User: The target is a VOC domain-containing protein from Eubacteriales.

Target sequence: MIIGQEHTGICVSNLDRSIAFYRDVMGFTMIKREEPKATRARKLGVPGSVIQIAVFEYGKGYQLELIQYLEPPNPNTYGEPVNSLGQVHISFKVDDIEKEIERMSKLGVEFVGGNDCEVNAEGPLKGWKWVYFKDPDGTNLELIEGDLERD

Starting binder: GKREELKKLFVKFAKKLDYSEEEAEKAFEKNYPTVLSALKLEGDTLSLQYKGKVDGRKIMISVSADLDDEEDIKYGSPETKEILKKLYELLKGQ

Advisor: All structures and binding effects here are predicted, not measured.

User: Is this binder improved by L17F, R57D and D69N?

Advisor: It appears not; predicted binding worsens sharply, with no reliable pose. Originally, L17 rests against target M30, I31 and K32, R57 hydrogen-bonds to target M30's backbone, and D69 salt-bridges target R40. Neutral asparagine cannot keep that bridge, but any of the replacements could be responsible.

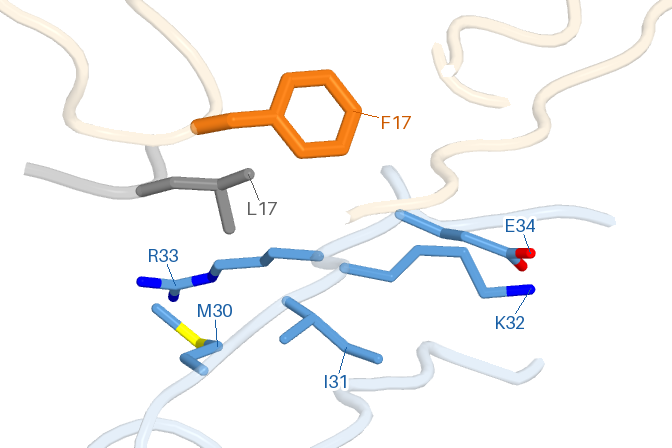
L17F overlaid on the earlier pose near target M30, I31 and K32, with old side chains gray, new ones orange and target residues blue. Here and below, any dashes link polar atoms that lie close in one sampled model; the text follows the consensus of the predictions, so the two can differ.

User: Any binding penalty from Y75H and G76L?

Advisor: None; the prediction is a bonus, and this becomes the working design. In a binder loop, H75 keeps tyrosine's contact with target V50 and adds P36, while L76, like glycine, only grazes target E35 and P36. The wider contact may help, although binder K16 loses its salt bridge to target E35.

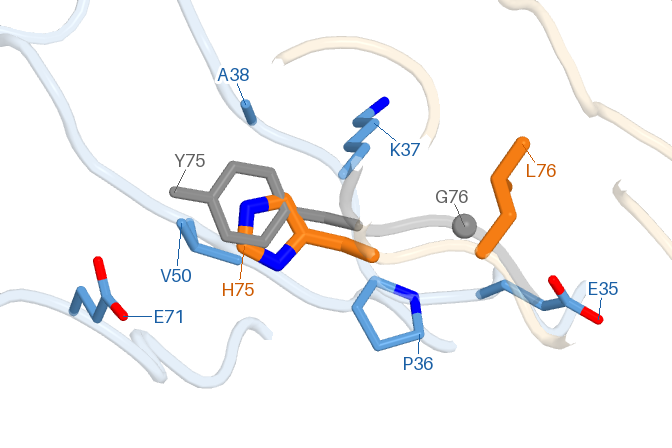
Y75H and G76L near target E35, P36 and V50.

User: Evaluate the effect of K58E, I59Y and D69E on affinity.

Advisor: Predicted affinity falls steeply, and the pose is uncertain. K58E puts a negative charge where lysine paired with target E57, a plausible cause. However, I59Y also adds bulk near target I31, and D69E lengthens the acid facing target R40.

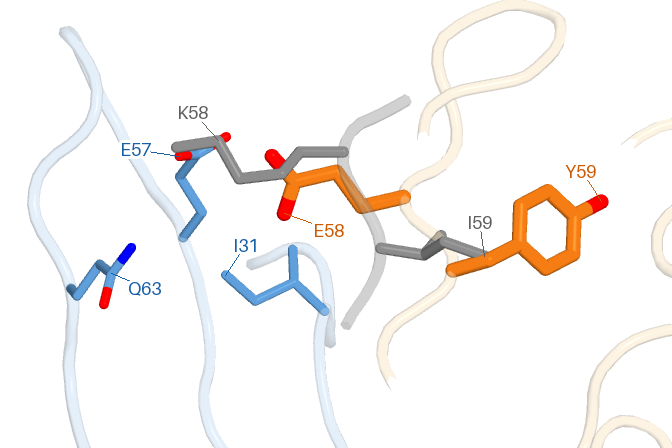
K58E and I59Y overlaid on the earlier pose near target I31 and E57.

User: Is the S62Y, D72N, L76V variant a poorer binder than the working design?

Advisor: Yes, it is predicted to be poorer. Y62 lies against target E34 as serine did, N72 and V76 make only glancing contacts, and binder K16 regains its bridge to target E35. These contacts don't explain the decline.

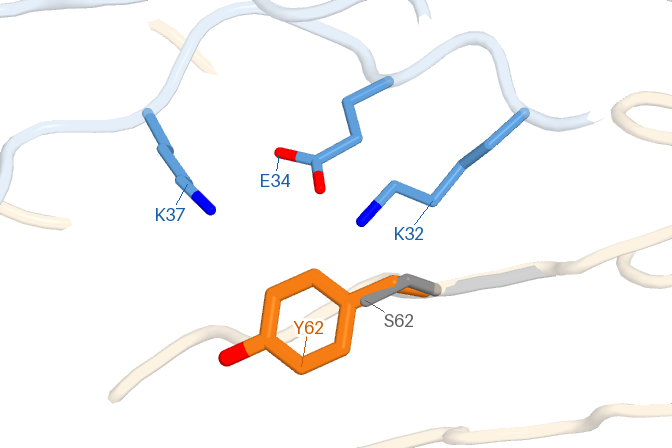
S62Y near target K32, E34 and K37.

User: Give me a call on L17N, H75E and K85R: keep, cut, or indifferent?

Advisor: Cut; modelled binding is much worse, with no dependable pose. L17N makes a greasy contact polar, and H75E brings charge to the target's nonpolar P36 and V50. Either could be costly, whereas K85 has no stable contact to lose.

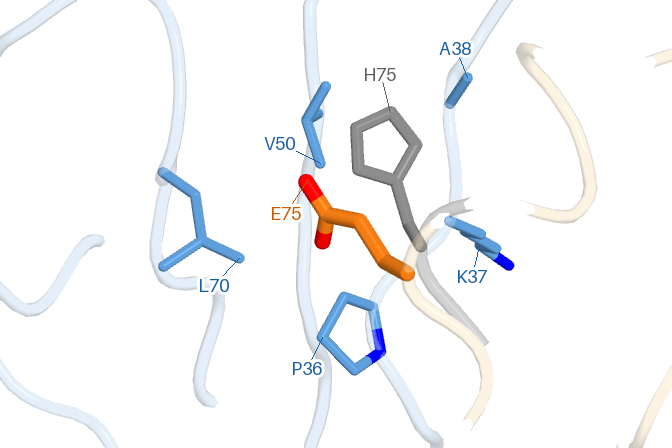
H75E overlaid on the earlier pose near target P36 and V50.

User: Do R57H and E71Y improve the binder?

Advisor: It appears not; predicted binding drops heavily, and the binder cannot be placed reliably. R57 lies against target T29 and bonds to M30's backbone, which the shorter histidine may not reach. Binder E71 only brushes target A38, though a bulky ring there could also interfere.

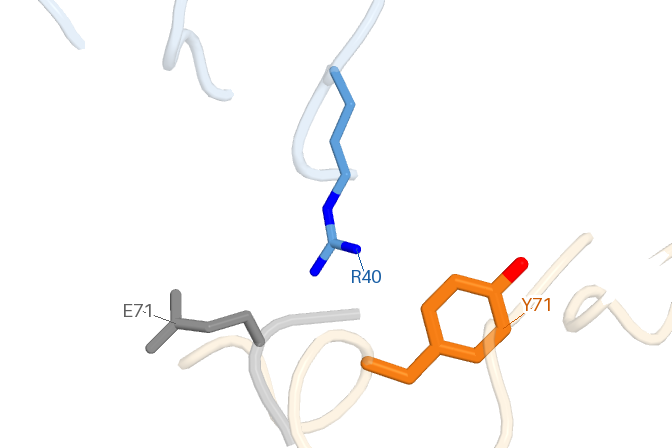
E71Y overlaid on the earlier pose near target R40.

User: Any penalty from D72Q and L76Y?

Advisor: Yes, a predicted penalty. Y76 turns a faint contact into packing against target E35 and K37, while Q72 stays peripheral. Added contact is evidently not enough. Both this design and the one with D72N remove an acid near target R40, which may matter, but neither isolates it.

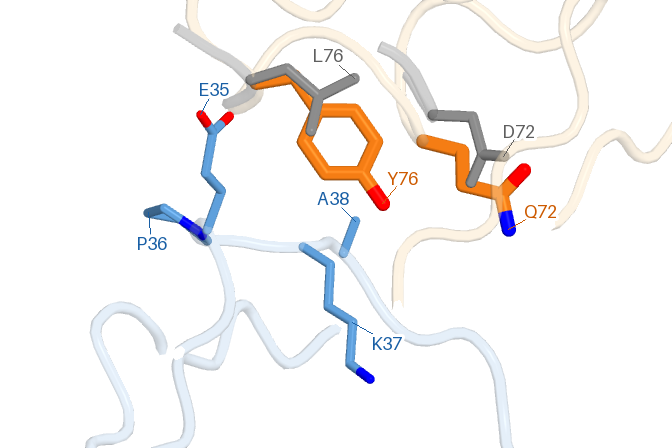
L76Y and D72Q near target E35, K37 and A38.

User: How do L17V, M60A and S77T affect affinity?

Advisor: There is no discernible predicted effect, so the working design stands. V17 keeps leucine's contacts, and T77 keeps serine's hydrogen bonds to target E35. A60 loses side-chain contact with target I31 but retains the backbone-to-backbone hydrogen bond, which needs no particular side chain.

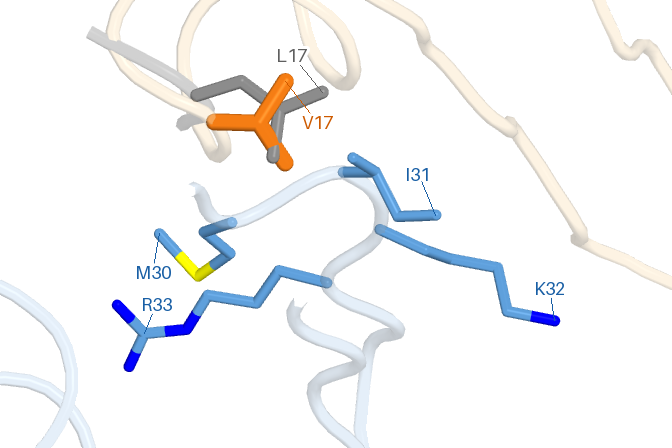
L17V beside target M30, I31 and K32.

User: Is the L17N, D18G, R57K variant a poorer binder?

Advisor: Yes, far poorer in the prediction, with no trustworthy pose. N17 again gives up a hydrophobic side chain, G18 removes an acid near target R23, and K57 keeps the charge but lacks arginine's forked hydrogen-bonding tip. Their effects cannot be separated.

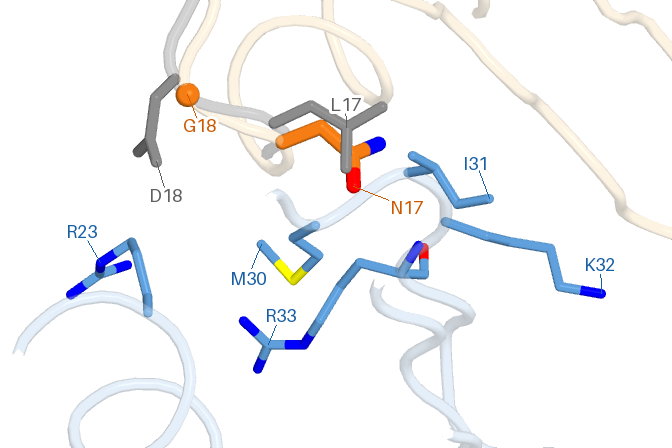
L17N and D18G overlaid on the earlier pose near target R23, M30 and I31.

User: Y19F and S77Y: keep, cut, or indifferent?

Advisor: Keep; predicted binding improves, making this the working design. Y77 gives up serine's side-chain hydrogen bond to target E35, keeps the backbone one, and lays its ring against E35 and P36. Binder K16 also recovers its bridge to E35. Position 19 has no lasting target contact either way, so the ring is the likelier contributor.

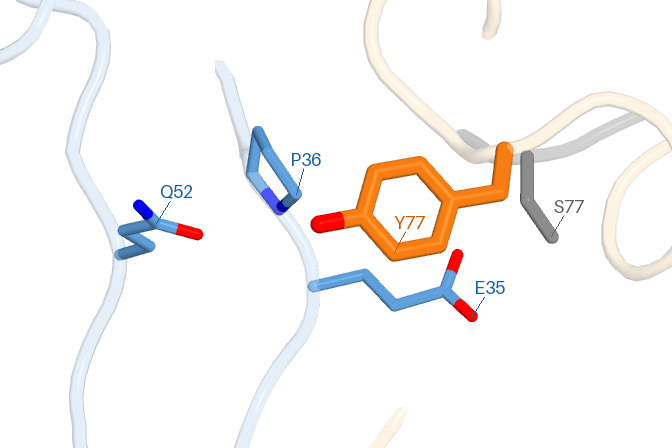
S77Y near target E35, P36 and Q52.

User: Is the binder improved by K58R, I59D and E71R?

Advisor: It appears not; computed binding is far weaker, and the pose is unresolved. R58 keeps the charge that pairs with target E57, but D59 puts an acid in a hydrophobic strand position. R71 brings positive charge to where glutamate touched target R40, so repulsion is also possible.

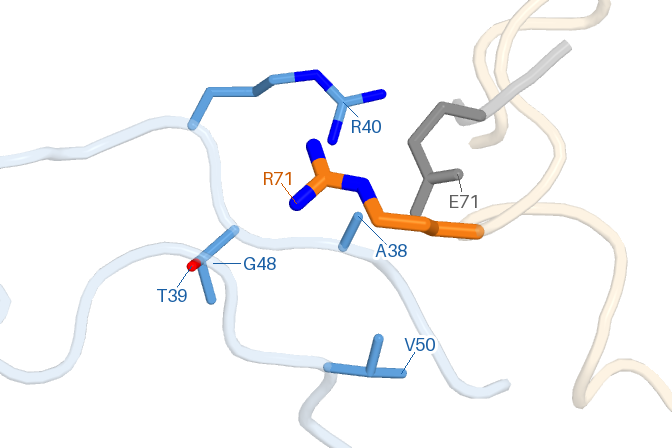
E71R near target A38, R40 and V50.

User: Is there a binding penalty from K12S and L17F?

Advisor: Yes, a large predicted one. S12 loses lysine's salt bridge to target E35, while F17 touches the same target stretch as leucine, M30 through R33. The lost bridge is an obvious suspect, but binder K16, K58 and H75 also shed contacts, so the larger ring may be disturbing the fit.

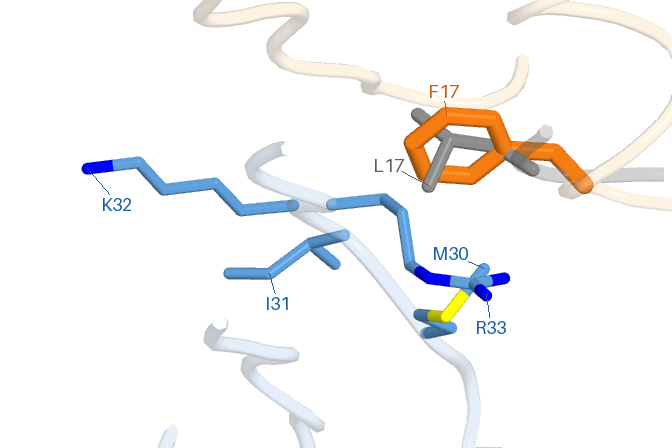
L17F beside target M30, I31, K32 and R33.

User: Evaluate the effect of E23A and M60E.

Advisor: Predicted affinity is essentially unchanged, and neither is carried forward. E60 keeps the backbone bond to target I31 and gains a salt bridge with target K32, but it and binder K58 both stop packing against I31. Those changes may cancel. Binder position 23 stays off the interface.

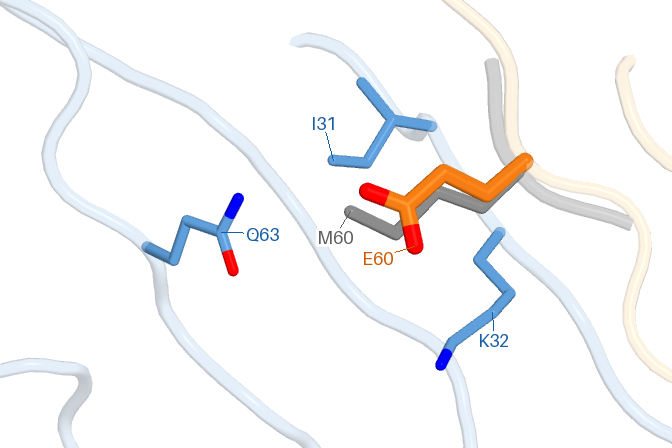
M60E near target I31, K32 and Q63.

User: Is the A14V, Q49E, M60E variant poorer than the working design?

Advisor: No, it is predicted to bind better and becomes the working design. E60 again bridges to target K32, while binder D72 loses a bridge to target R40. Neither V14 nor E49 steadily touches the target. Since M60E gave no gain alongside E23A, these two may help indirectly, but the contacts don't settle it.

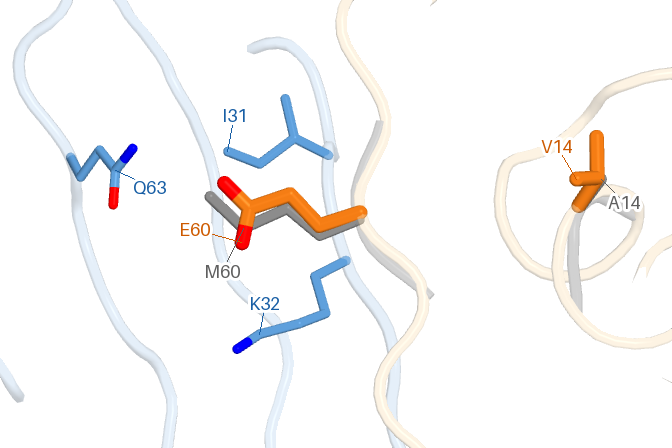
M60E and A14V, with target I31, K32 and Q63.

User: What's your call on K12E, S20D and E60K?

Advisor: Cut; predicted binding worsens. E12 faces target E35 with a like charge instead of a salt bridge, and K60 loses the bridge to target K32. Both reversals plausibly hurt, while position 20 makes no steady contact.

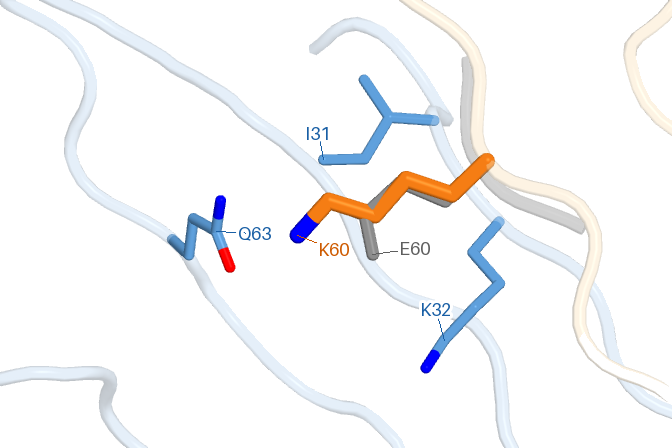
E60K near target I31, K32 and Q63.

User: Which design is best overall, and what does this target want?

Advisor: The best carries A14V, Y19F, Q49E, M60E, Y75H, G76L and S77Y. It has a confidently modelled interface and is predicted to bind far better than the start.

Final binder: GKREELKKLFVKFVKKLDFSEEEAEKAFEKNYPTVLSALKLEGDTLSLEYKGKVDGRKIEISVSADLDDEEDIKHLYPETKEILKKLYELLKGQ

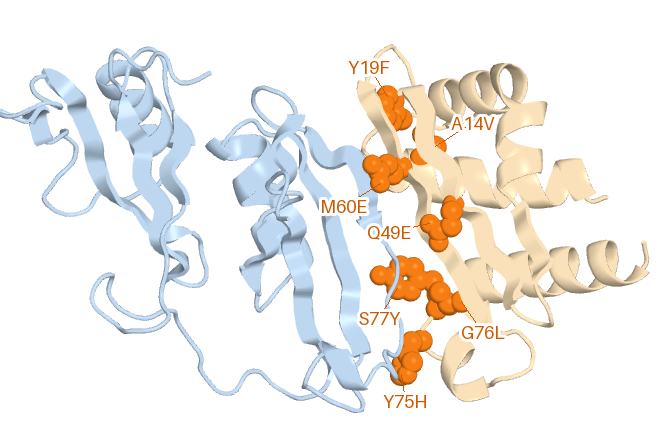
The final complex, with the target pale blue, the binder pale orange and changed side chains as orange spheres.

The predictions favor a binder strand that pairs with target I31 through position 60's backbone. It is flanked by R57, which bonds to target M30's backbone, and by leucine or valine at 17 against target M30 through K32. Target E35 is a hub, gathering binder K12, F13, K16, Y77 and T80, while the rings of H75 and Y77 cover target P36.

They also favor complementary charges: binder lysines at 12, 16 and 58 for target E35 and E57, and binder acids at 18, 60 and 69 for target R23, K32 and R40. Position 60 is the forgiving one, also accepting methionine or alanine.

The predictions argue against like charges across the interface, asparagine or phenylalanine at 17, and replacing R57 or I59. Every design changed several residues, so these preferences remain inferences.